# Mutating a minibinder against a Rhizobium/Agrobacterium cupin

The starting design was an 85-residue minibinder that laid its first helix across a cupin from the Rhizobium/Agrobacterium group, with both ends of its chain also touching the target. No binding was measured; all structures and outcomes here are computed predictions.

Target: MNTETIIFGPSDWVPNNPHLPVLLYRGLFADGGPTDFERRFAANGWTGIWANGVFDYQHYHSGAHEVLGIALGSATLLIGGPGGQAIAVAAGDCLVLPAGTGHQNLGCTSNFQVIGAYPKGQHADIQTSAASSETLTKISSVPLPHTDPVQGPSGFLIEKWR

Starting binder: QLDLRFRSIAQMRRVFFSLARSARRALELHFSRRGRDEEFDEIDAELQELVREFEESSDEAVFERFLEWLERQAEEHEIEGLFAQ

Folding the sequences together gives this model.
Amino acid sequence: MNTETIIFGPSDWVPNNPHLPVLLYRGLFADGGPTDFERRFAANGWTGIWANGVFDYQHYHSGAHEVLGIALGSATLLIGGPGGQAIAVAAGDCLVLPAGTGHQNLGCTSNFQVIGAYPKGQHADIQTSAASSETLTKISSVPLPHTDPVQGPSGFLIEKWR
Amino acid sequence: QLDLRFRSIAQMRRVFFSLARSARRALELHFSRRGRDEEFDEIDAELQELVREFEESSDEAVFERFLEWLERQAEEHEIEGLFAQ
């Protein structure tokens, strides 16, 4: 398993999160699978677990941090808004997106499936326009999770989101 | 859940159809896991009617009715992820 962090400053209309990095975990599971991610996120106290994809338009969440477990297939995701980074992902990979982080599916395999979740008490909204000062305050006020969705109370997220 | 401030009709259409496709997948999975495919077929017929209406009109009022309909499905069936990605 390899880990990486990427900080995104504001990009055009997308605020991103200039204080918290995006976390990338590569190769968590040999083949991946929705059950592996669902079980892992639940065991680490992340909630609102869902199975779907990533929208093909740029969007961000102002009310929640989000984890995306790549359960099946592969995709190229544009993370961090128009000036962000195109990141190839495949089954077994996982991304943690801090509140405000733009994301968009640029293309994927037909079986592409994502398992997503949120820290306890956090709920994603869908934002498709520039952030007002109120929205920026909301983003900066989203509580830090107590656990890494992959590694638990002592994981990579806990180290990097200090 | 969804901020309806769109920059253009093209963006609104992209958001609508992407949300409709993702909602259909989540609904289908929910009912299939419970052995209730006939119930999904009825719900899908309603969804496809809303999709056809929006495809022809690009009317924000139709989009709002779709979101209200989707909220009812999520609440009635306790489905996660109809609005999330």
């Amino acid at each position: 398993m390899n880990t990486e962090t990427i900080i995104f400053g504001p990009s055009d209309w997308v605020p991103n999160n200039p204080h918290l990095p995006v976390l990338l975990y590569r190769g968590l599971f040999a083949d991946g699978g929705p059950t592996d991610f669902e079980r892992r996120f639940a065991a680490n106290g992340w909630t609102g677990i869902w199975a779907n994809g990533v929208f093909d338009y740029q969007h961000y969440h102002s009310g929640a941090h989000e984890v995306l477990g790549i359960a099946l297939g592969s995709a190229t995701l544009l993370i961090g808004g128009p000036g962000g980074q195109a990141i190839a992902v495949a089954a077994g990979d996982c991304l943690v997106l801090p509140a405000g982080t733009g994301h968009q599916n640029l293309g994927c395999t037909s079986n592409f499936q994502v398992i997503g979740a949120y820290p306890k008490g956090q709920h994603a909204d869908i934002q498709t326009s520039a952030a007002s000062s109120e929205t920026l305050t909301k983003i900066s006020s989203v509580p830090l999770p107590h656990t890494d969705p992959v590694q638990g109370p002592s994981g990579f997220l806990i180290e990097k989101w200090r | 859940q969804l901020d309806l401030r769109f920059r253009s009709i093209a963006q609104m259409r992209r958001v609508f159809f992407s949300l409709a496709r993702s909602a259909r997948r989540a609904l289908e999975l929910h009912f299939s896991r419970r052995g209730r495919d006939e119930e999904f077929d009825e719900i899908d017929a309603e969804l496809q009617e809303l999709v056809r209406e929006f495809e022809e009109s690009s009317d924000e009022a139709v989009f709002e009715r779709f979101l209200e309909w989707l909220e009812r499905q999520a609440e009635e069936h306790e489905i996660e992820g109809l609005f999330a990605q």

The helix rested on target Phe55, Asp56 and Tyr57, and the binder's N-terminus paired with the backbone of target Ile126. The binder's last residue, Gln85, hydrogen-bonded to target Asn52, Val54, Phe55, His59, His61 and His103.

Each variant mutated the incumbent, the best design so far, and was compared with it. Mutated positions are always the binder's.

## Variant 1

Serine 22 to isoleucine came with glutamine 85 to tyrosine. Ser22 had touched target Asn52 and Phe55, while Gln85 held the terminal hydrogen-bond network.

The variant was predicted to bind far more weakly, and no reliable pose emerged. Either larger side chain may have crowded a polar site.

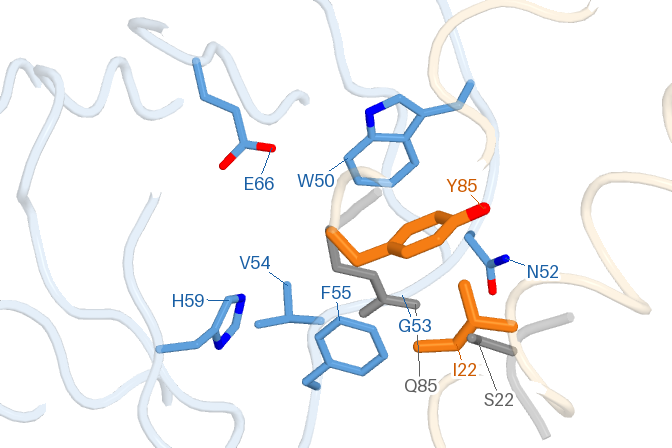
Serine 22 to isoleucine and glutamine 85 to tyrosine near target Asn52, Phe55 and His59, with old side chains gray, new ones orange and target residues blue. These views use one predicted model apiece and draw its polar contacts as dashes; some don't hold up in repeat predictions, and the text doesn't count them.

## Variant 2

Arginine 5 to leucine replaced a hydrogen-bond partner of target Gln127, and glycine 81 to phenylalanine changed a loop residue grazing target Trp50 and Asn52.

Predicted binding was much weaker, with the binder's placement uncertain. Losing the polar contact or the glycine's flexibility could have been responsible.

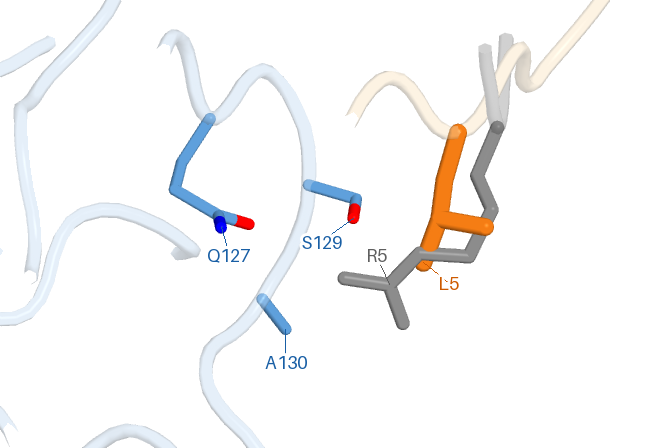
Arginine 5 to leucine beside target Gln127 and Ser129.

## Variant 3

This variant combined leucine 19 to phenylalanine, glutamate 80 to aspartate and phenylalanine 83 to asparagine. Leu19 had rested on target Phe55; the other two made only glancing contacts.

It was predicted to bind more weakly. Without a dependable pose, the cause remained unclear.

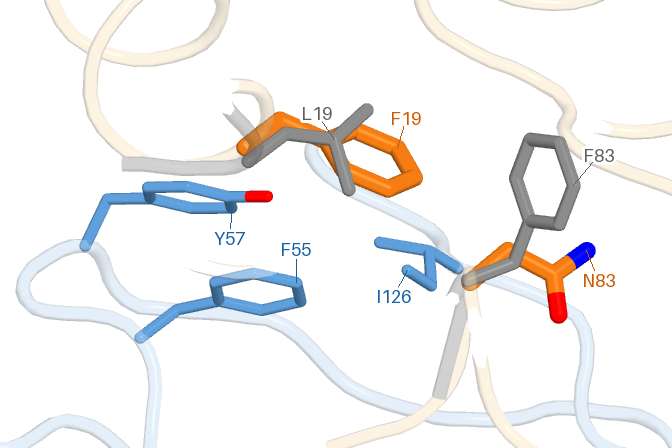
Leucine 19 to phenylalanine and phenylalanine 83 to asparagine, with target Phe55, Tyr57 and Ile126.

## Variant 4

Aspartate 3 to asparagine accompanied valine 15 to isoleucine. Asp3 had paired with the backbone of target Ile126, and Val15 lay against target Tyr57.

Predicted binding hardly changed, so the incumbent stayed. Ile15 reached target Thr128 as well as Tyr57, but Asn3 lost the backbone pairing, perhaps offsetting any gain.

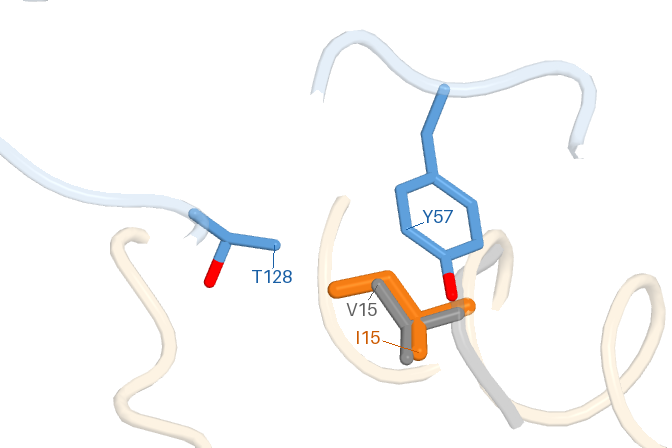
Valine 15 to isoleucine beside target Tyr57 and Thr128.

## Variant 5

Alanine 84 to valine changed a contact with target Trp50, while glutamine 85 to asparagine shortened the side chain in the terminal network.

The variant was predicted to bind about as tightly and was not kept. Val84 met target His61, Ala124 and Ile126, while Asn85 retained hydrogen bonds to Phe55 and His59. New packing may have compensated for the thinner network.

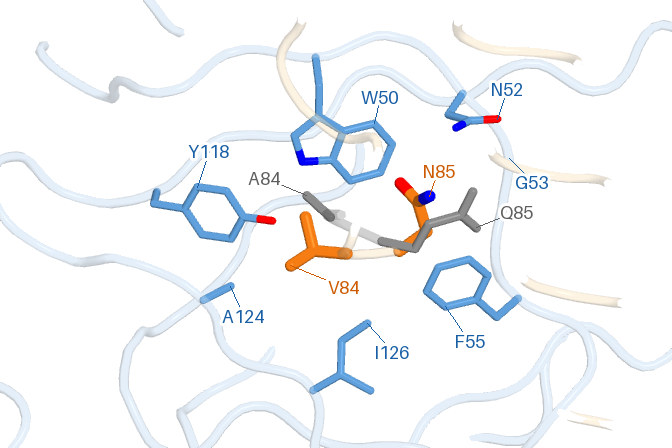
Alanine 84 to valine and glutamine 85 to asparagine among target Trp50, Asn52, Phe55 and Ile126.

## Variant 6

Valine 15 to isoleucine was paired with leucine 19 to histidine. The old residues had touched target Tyr57 and Phe55, respectively.

This design was predicted to bind far more tightly and became the incumbent. Ile15 stayed on Tyr57, while His19 contacted both rings and hydrogen-bonded to Tyr57. Histidine's flat, polar ring probably suited this aromatic pair, though neither mutation was tested alone.

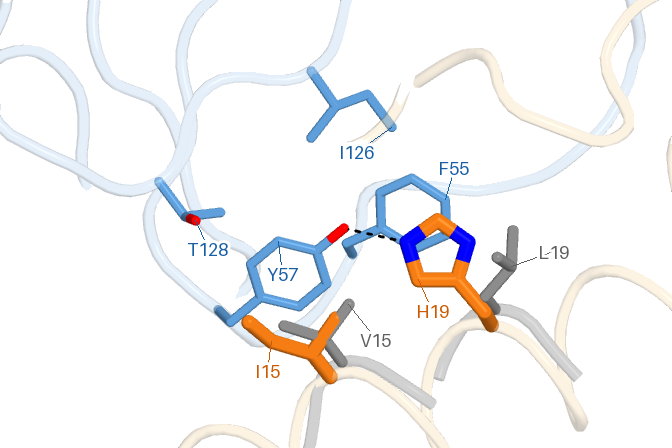
Valine 15 to isoleucine and leucine 19 to histidine against target Phe55 and Tyr57.

## Variant 7

The helix received arginine 14 to lysine, arginine 21 to histidine and serine 22 to threonine. Both arginines had bonded to target Asp56, Arg21 through a salt bridge, and Ser22 to target Asn52.

Weaker binding was predicted. Lys14 kept its hydrogen bond, but His21 made no lasting contact and Thr22 lost the side-chain bond to Asn52. These polar losses plausibly explained the decline.

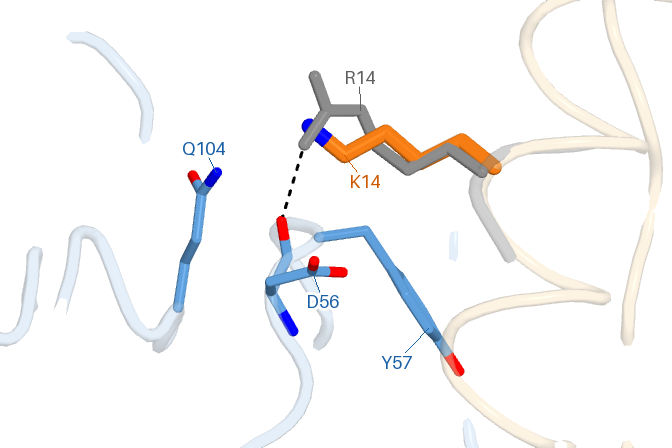
Arginine 14 to lysine near target Asp56 and Tyr57.

## Variant 8

Leucine 2 to valine and glutamate 80 to leucine altered residues lying against target Ile126 and Gly48, respectively.

The prediction was essentially unchanged, and the incumbent remained. Both contacts survived and Leu80 also reached target Trp50, suggesting some tolerance at these loop positions.

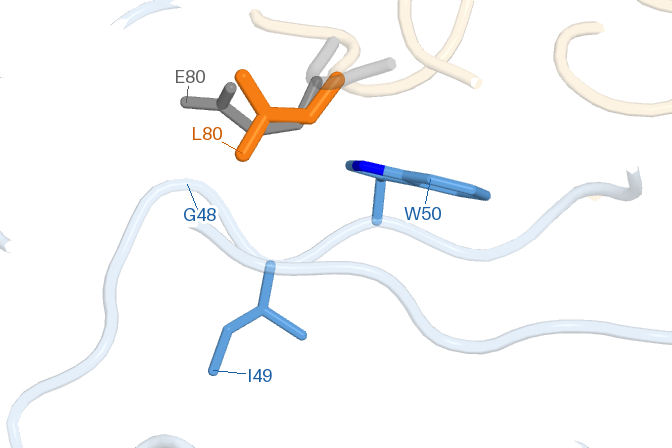
Glutamate 80 to leucine beside target Gly48, Ile49 and Trp50.

## Variant 9

Arginine 7 to alanine joined isoleucine 15 to glutamate and serine 18 to asparagine. Arg7 had hydrogen-bonded to target Thr128 and Ser18 to Asp56, while Ile15 and Ser18 both touched target Tyr57.

The variant was predicted to bind much more weakly and had no trustworthy pose. A carboxylate against Tyr57, near acidic Asp56, was one possible liability.

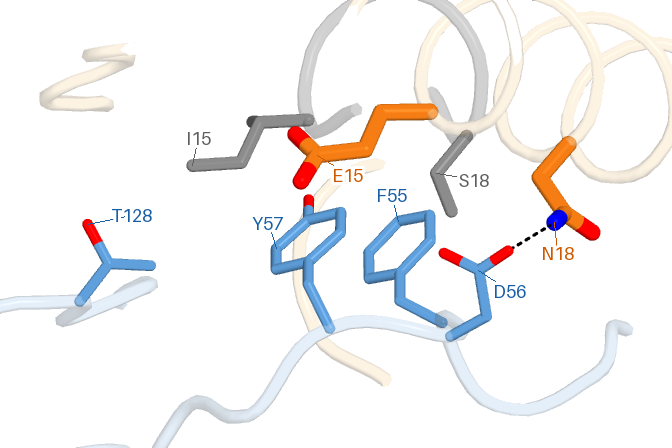
Isoleucine 15 to glutamate and serine 18 to asparagine near target Asp56 and Tyr57.

## Variant 10

Alanine 26 to proline changed a helix residue skimming target Asn52, and alanine 84 to phenylalanine enlarged one touching target Trp50 and Tyr118.

Predicted binding weakened sharply, leaving the pose unresolved. Proline, lacking a backbone NH, may have disrupted the helix, or the ring may have been too bulky.

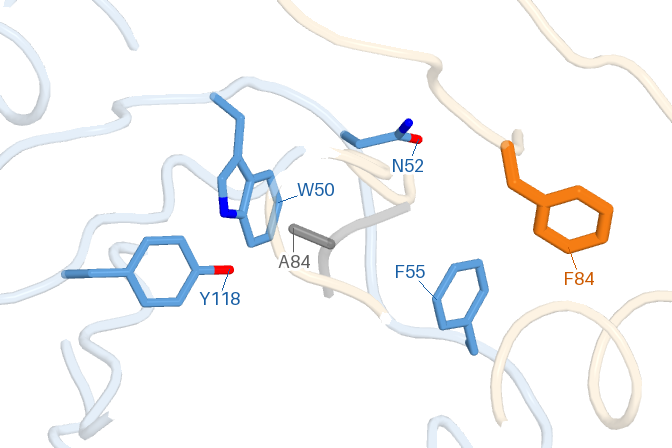
Alanine 84 to phenylalanine, laid onto the earlier design's pose, near target Trp50 and Tyr118.

## Variant 11

Aspartate 3 to glutamine, at the backbone pairing with target Ile126, came with isoleucine 15 to valine and histidine 19 to leucine, reversing the earlier mutations over target Phe55 and Tyr57.

Far weaker binding was predicted. Gln3 lost the pairing, Val15 still met Tyr57, and Leu19 touched only Phe55, supporting the inference that histidine's bond to Tyr57 mattered.

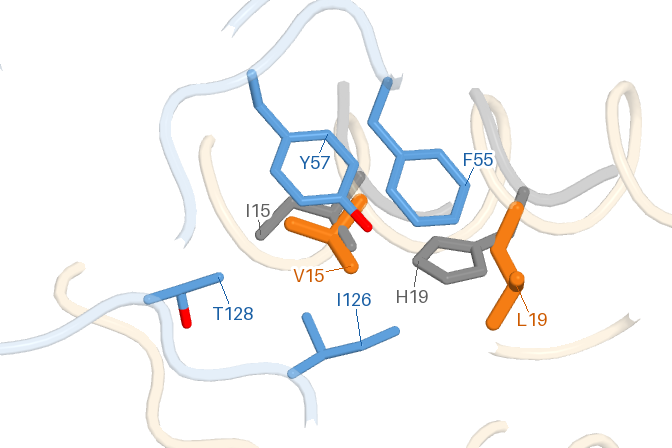
Isoleucine 15 to valine and histidine 19 to leucine beside target Phe55 and Tyr57.

## Variant 12

Serine 18 to arginine, alanine 84 to methionine and glutamine 85 to valine were combined. Ser18 had bonded to target Asp56, Ala84 had touched Trp50 and Tyr118, and Gln85 held the terminal network.

The design was predicted to bind far more weakly, without a credible pose. Valine's side chain cannot hydrogen-bond, although added bulk at 18 or 84 could also have hurt.

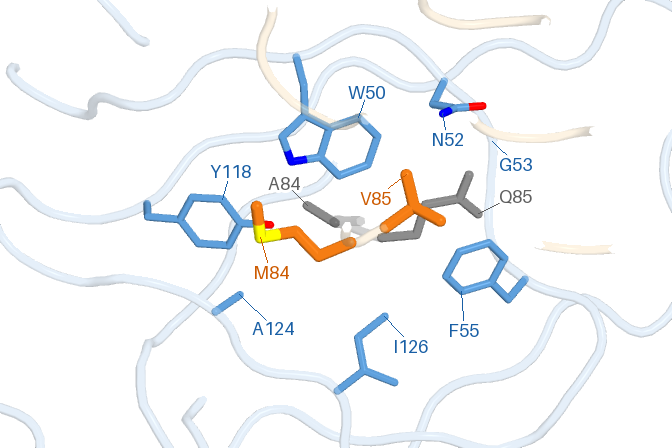
Alanine 84 to methionine and glutamine 85 to valine among target Trp50, Asn52 and Phe55.

## Variant 13

Isoleucine 15 to asparagine altered a contact with target Tyr57, and leucine 29 to histidine changed a residue brushing target Ala51 and Gln113.

Predicted binding fell steeply. Asn15 still touched Tyr57 and His29 met Ala51, but binder Gln1, Arg7 and Arg14 lost hydrogen bonds. A polar residue at 15 may have seated the helix less well.

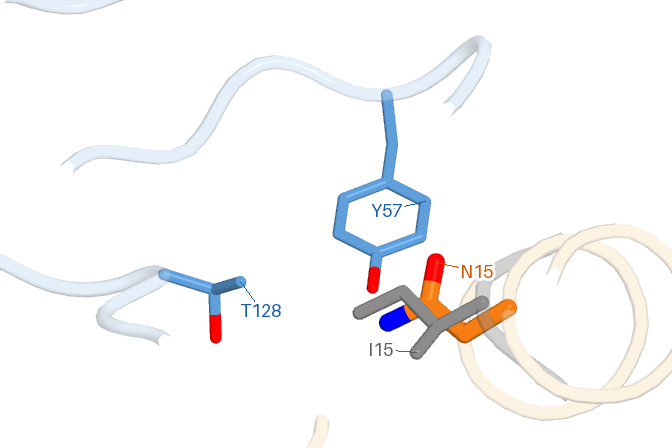
Isoleucine 15 to asparagine near target Tyr57 and Thr128.

## Variant 14

Arginine 14 to glutamate came with arginine 25 to methionine and glycine 81 to alanine. Arg14 had bonded to the backbone of target Asp56; the others lightly touched target Asn52.

This combination was predicted to bind more weakly. Met25 lay against target Asn52 and Gln113, but Glu14 lost the hydrogen bond and may have been repelled by Asp56.

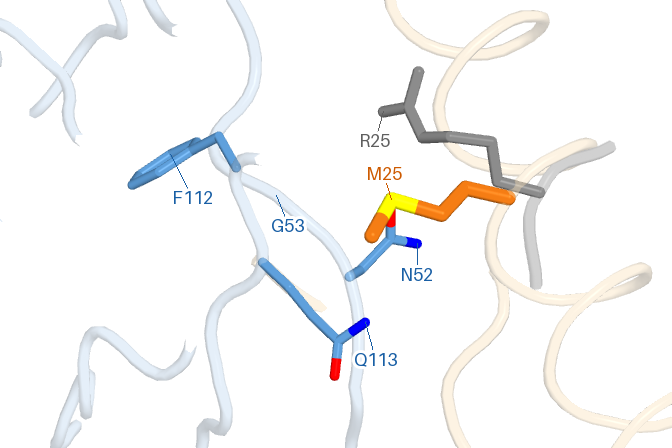
Arginine 25 to methionine beside target Asn52 and Gln113.

## Variant 15

The mutations were glutamine 11 to threonine, serine 18 to methionine and alanine 84 to tryptophan. The old residues had, respectively, grazed target Thr128, bonded to Asp56, and touched Trp50 and Tyr118.

Much weaker binding was predicted. Thr11 lost contact, Met18 lay on target Phe55 and Tyr57, and Trp84 shifted to target Ala124 through Ile126. Binder positions 14, 18 and 21 all lost their bonds to Asp56, which hydrophobic packing apparently could not replace.

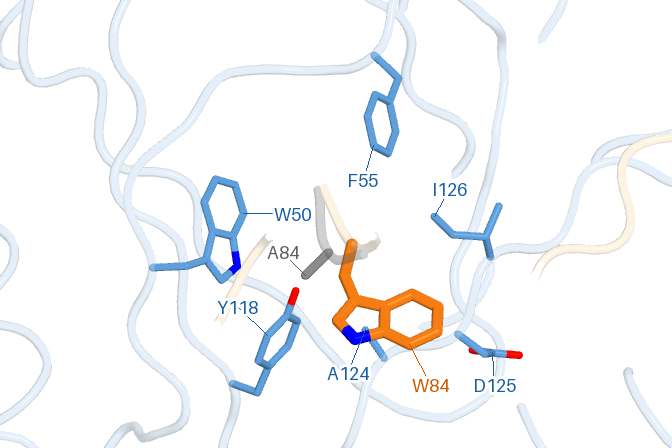
Alanine 84 to tryptophan among target Trp50, Tyr118, Ala124 and Ile126.

## Variant 16

Leucine 29 to arginine joined glutamate 80 to asparagine and phenylalanine 83 to leucine. Glu80 had rested on target Gly48, while Leu29 brushed Ala51 and Gln113, and Phe83 brushed Phe55 and Ile126.

The variant was predicted to bind more tightly and became the incumbent. Arg29 and Asn80 hydrogen-bonded to the backbones of target Ala51 and Ile49, binder Arg25 gained a bond to target Asn52, and Leu83 remained peripheral. The added bonds probably helped, though their shares were not separable.

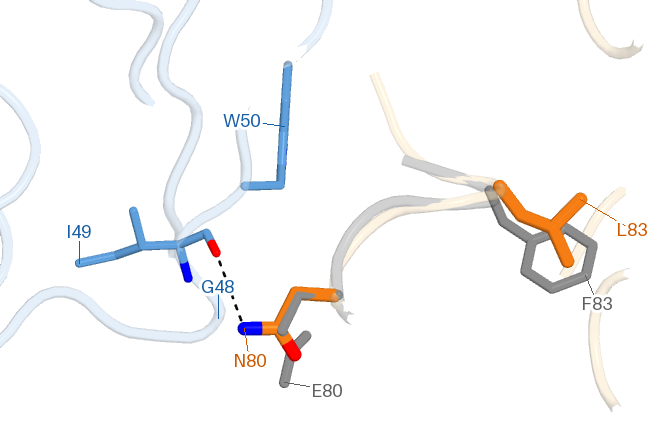
Glutamate 80 to asparagine and phenylalanine 83 to leucine, with target Gly48, Ile49 and Trp50.

## Variant 17

Histidine 19 to arginine changed the residue spanning target Phe55 and Tyr57, and alanine 26 to asparagine changed one skimming target Asn52.

Predicted binding was far weaker. Asn26 settled against Asn52, and Arg19 touched both rings but lacked the Tyr57 hydrogen bond, again hinting that packing alone was insufficient.

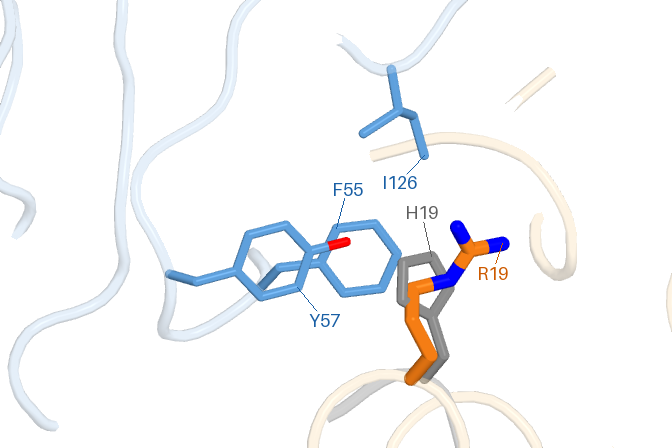
Histidine 19 to arginine against target Phe55 and Tyr57.

## What the predictions favor

The best design was variant 16, carrying Ile15, His19, Arg29, Asn80 and Leu83. It was predicted to bind far more tightly than the start, with a confidently modelled interface.

Final binder: QLDLRFRSIAQMRRIFFSHARSARRALERHFSRRGRDEEFDEIDAELQELVREFEESSDEAVFERFLEWLERQAEEHEINGLLAQ

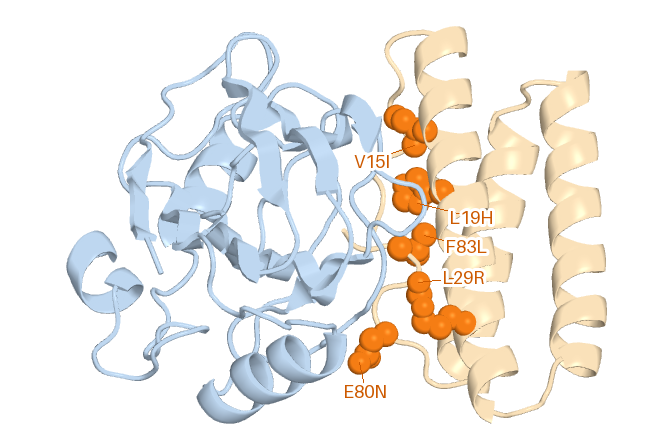
The final complex, with the target pale blue, the binder pale orange and side chains differing from the start as orange spheres.

The predictions favored covering target Phe55 and Tyr57 with a branched hydrophobic residue at binder position 15 and a hydrogen-bonding histidine at 19. Target Asp56 was best served by positive residues at 14 and 21 and a small hydroxyl at 18. Along target Ile49 to Asn52, the preferred partners were polar: binder Ser22, Arg25, Arg29 and Asn80. The binder's ends contributed backbone pairing with target Ile126 and an amide side chain at 85.

Since mutations always came in groups, the cautions are inferences. The predictions argued against polar residues at 15, replacing His19, an acid at 14, larger residues at 18, proline in the helix, bulky side chains at 84, and giving up the amide at 85.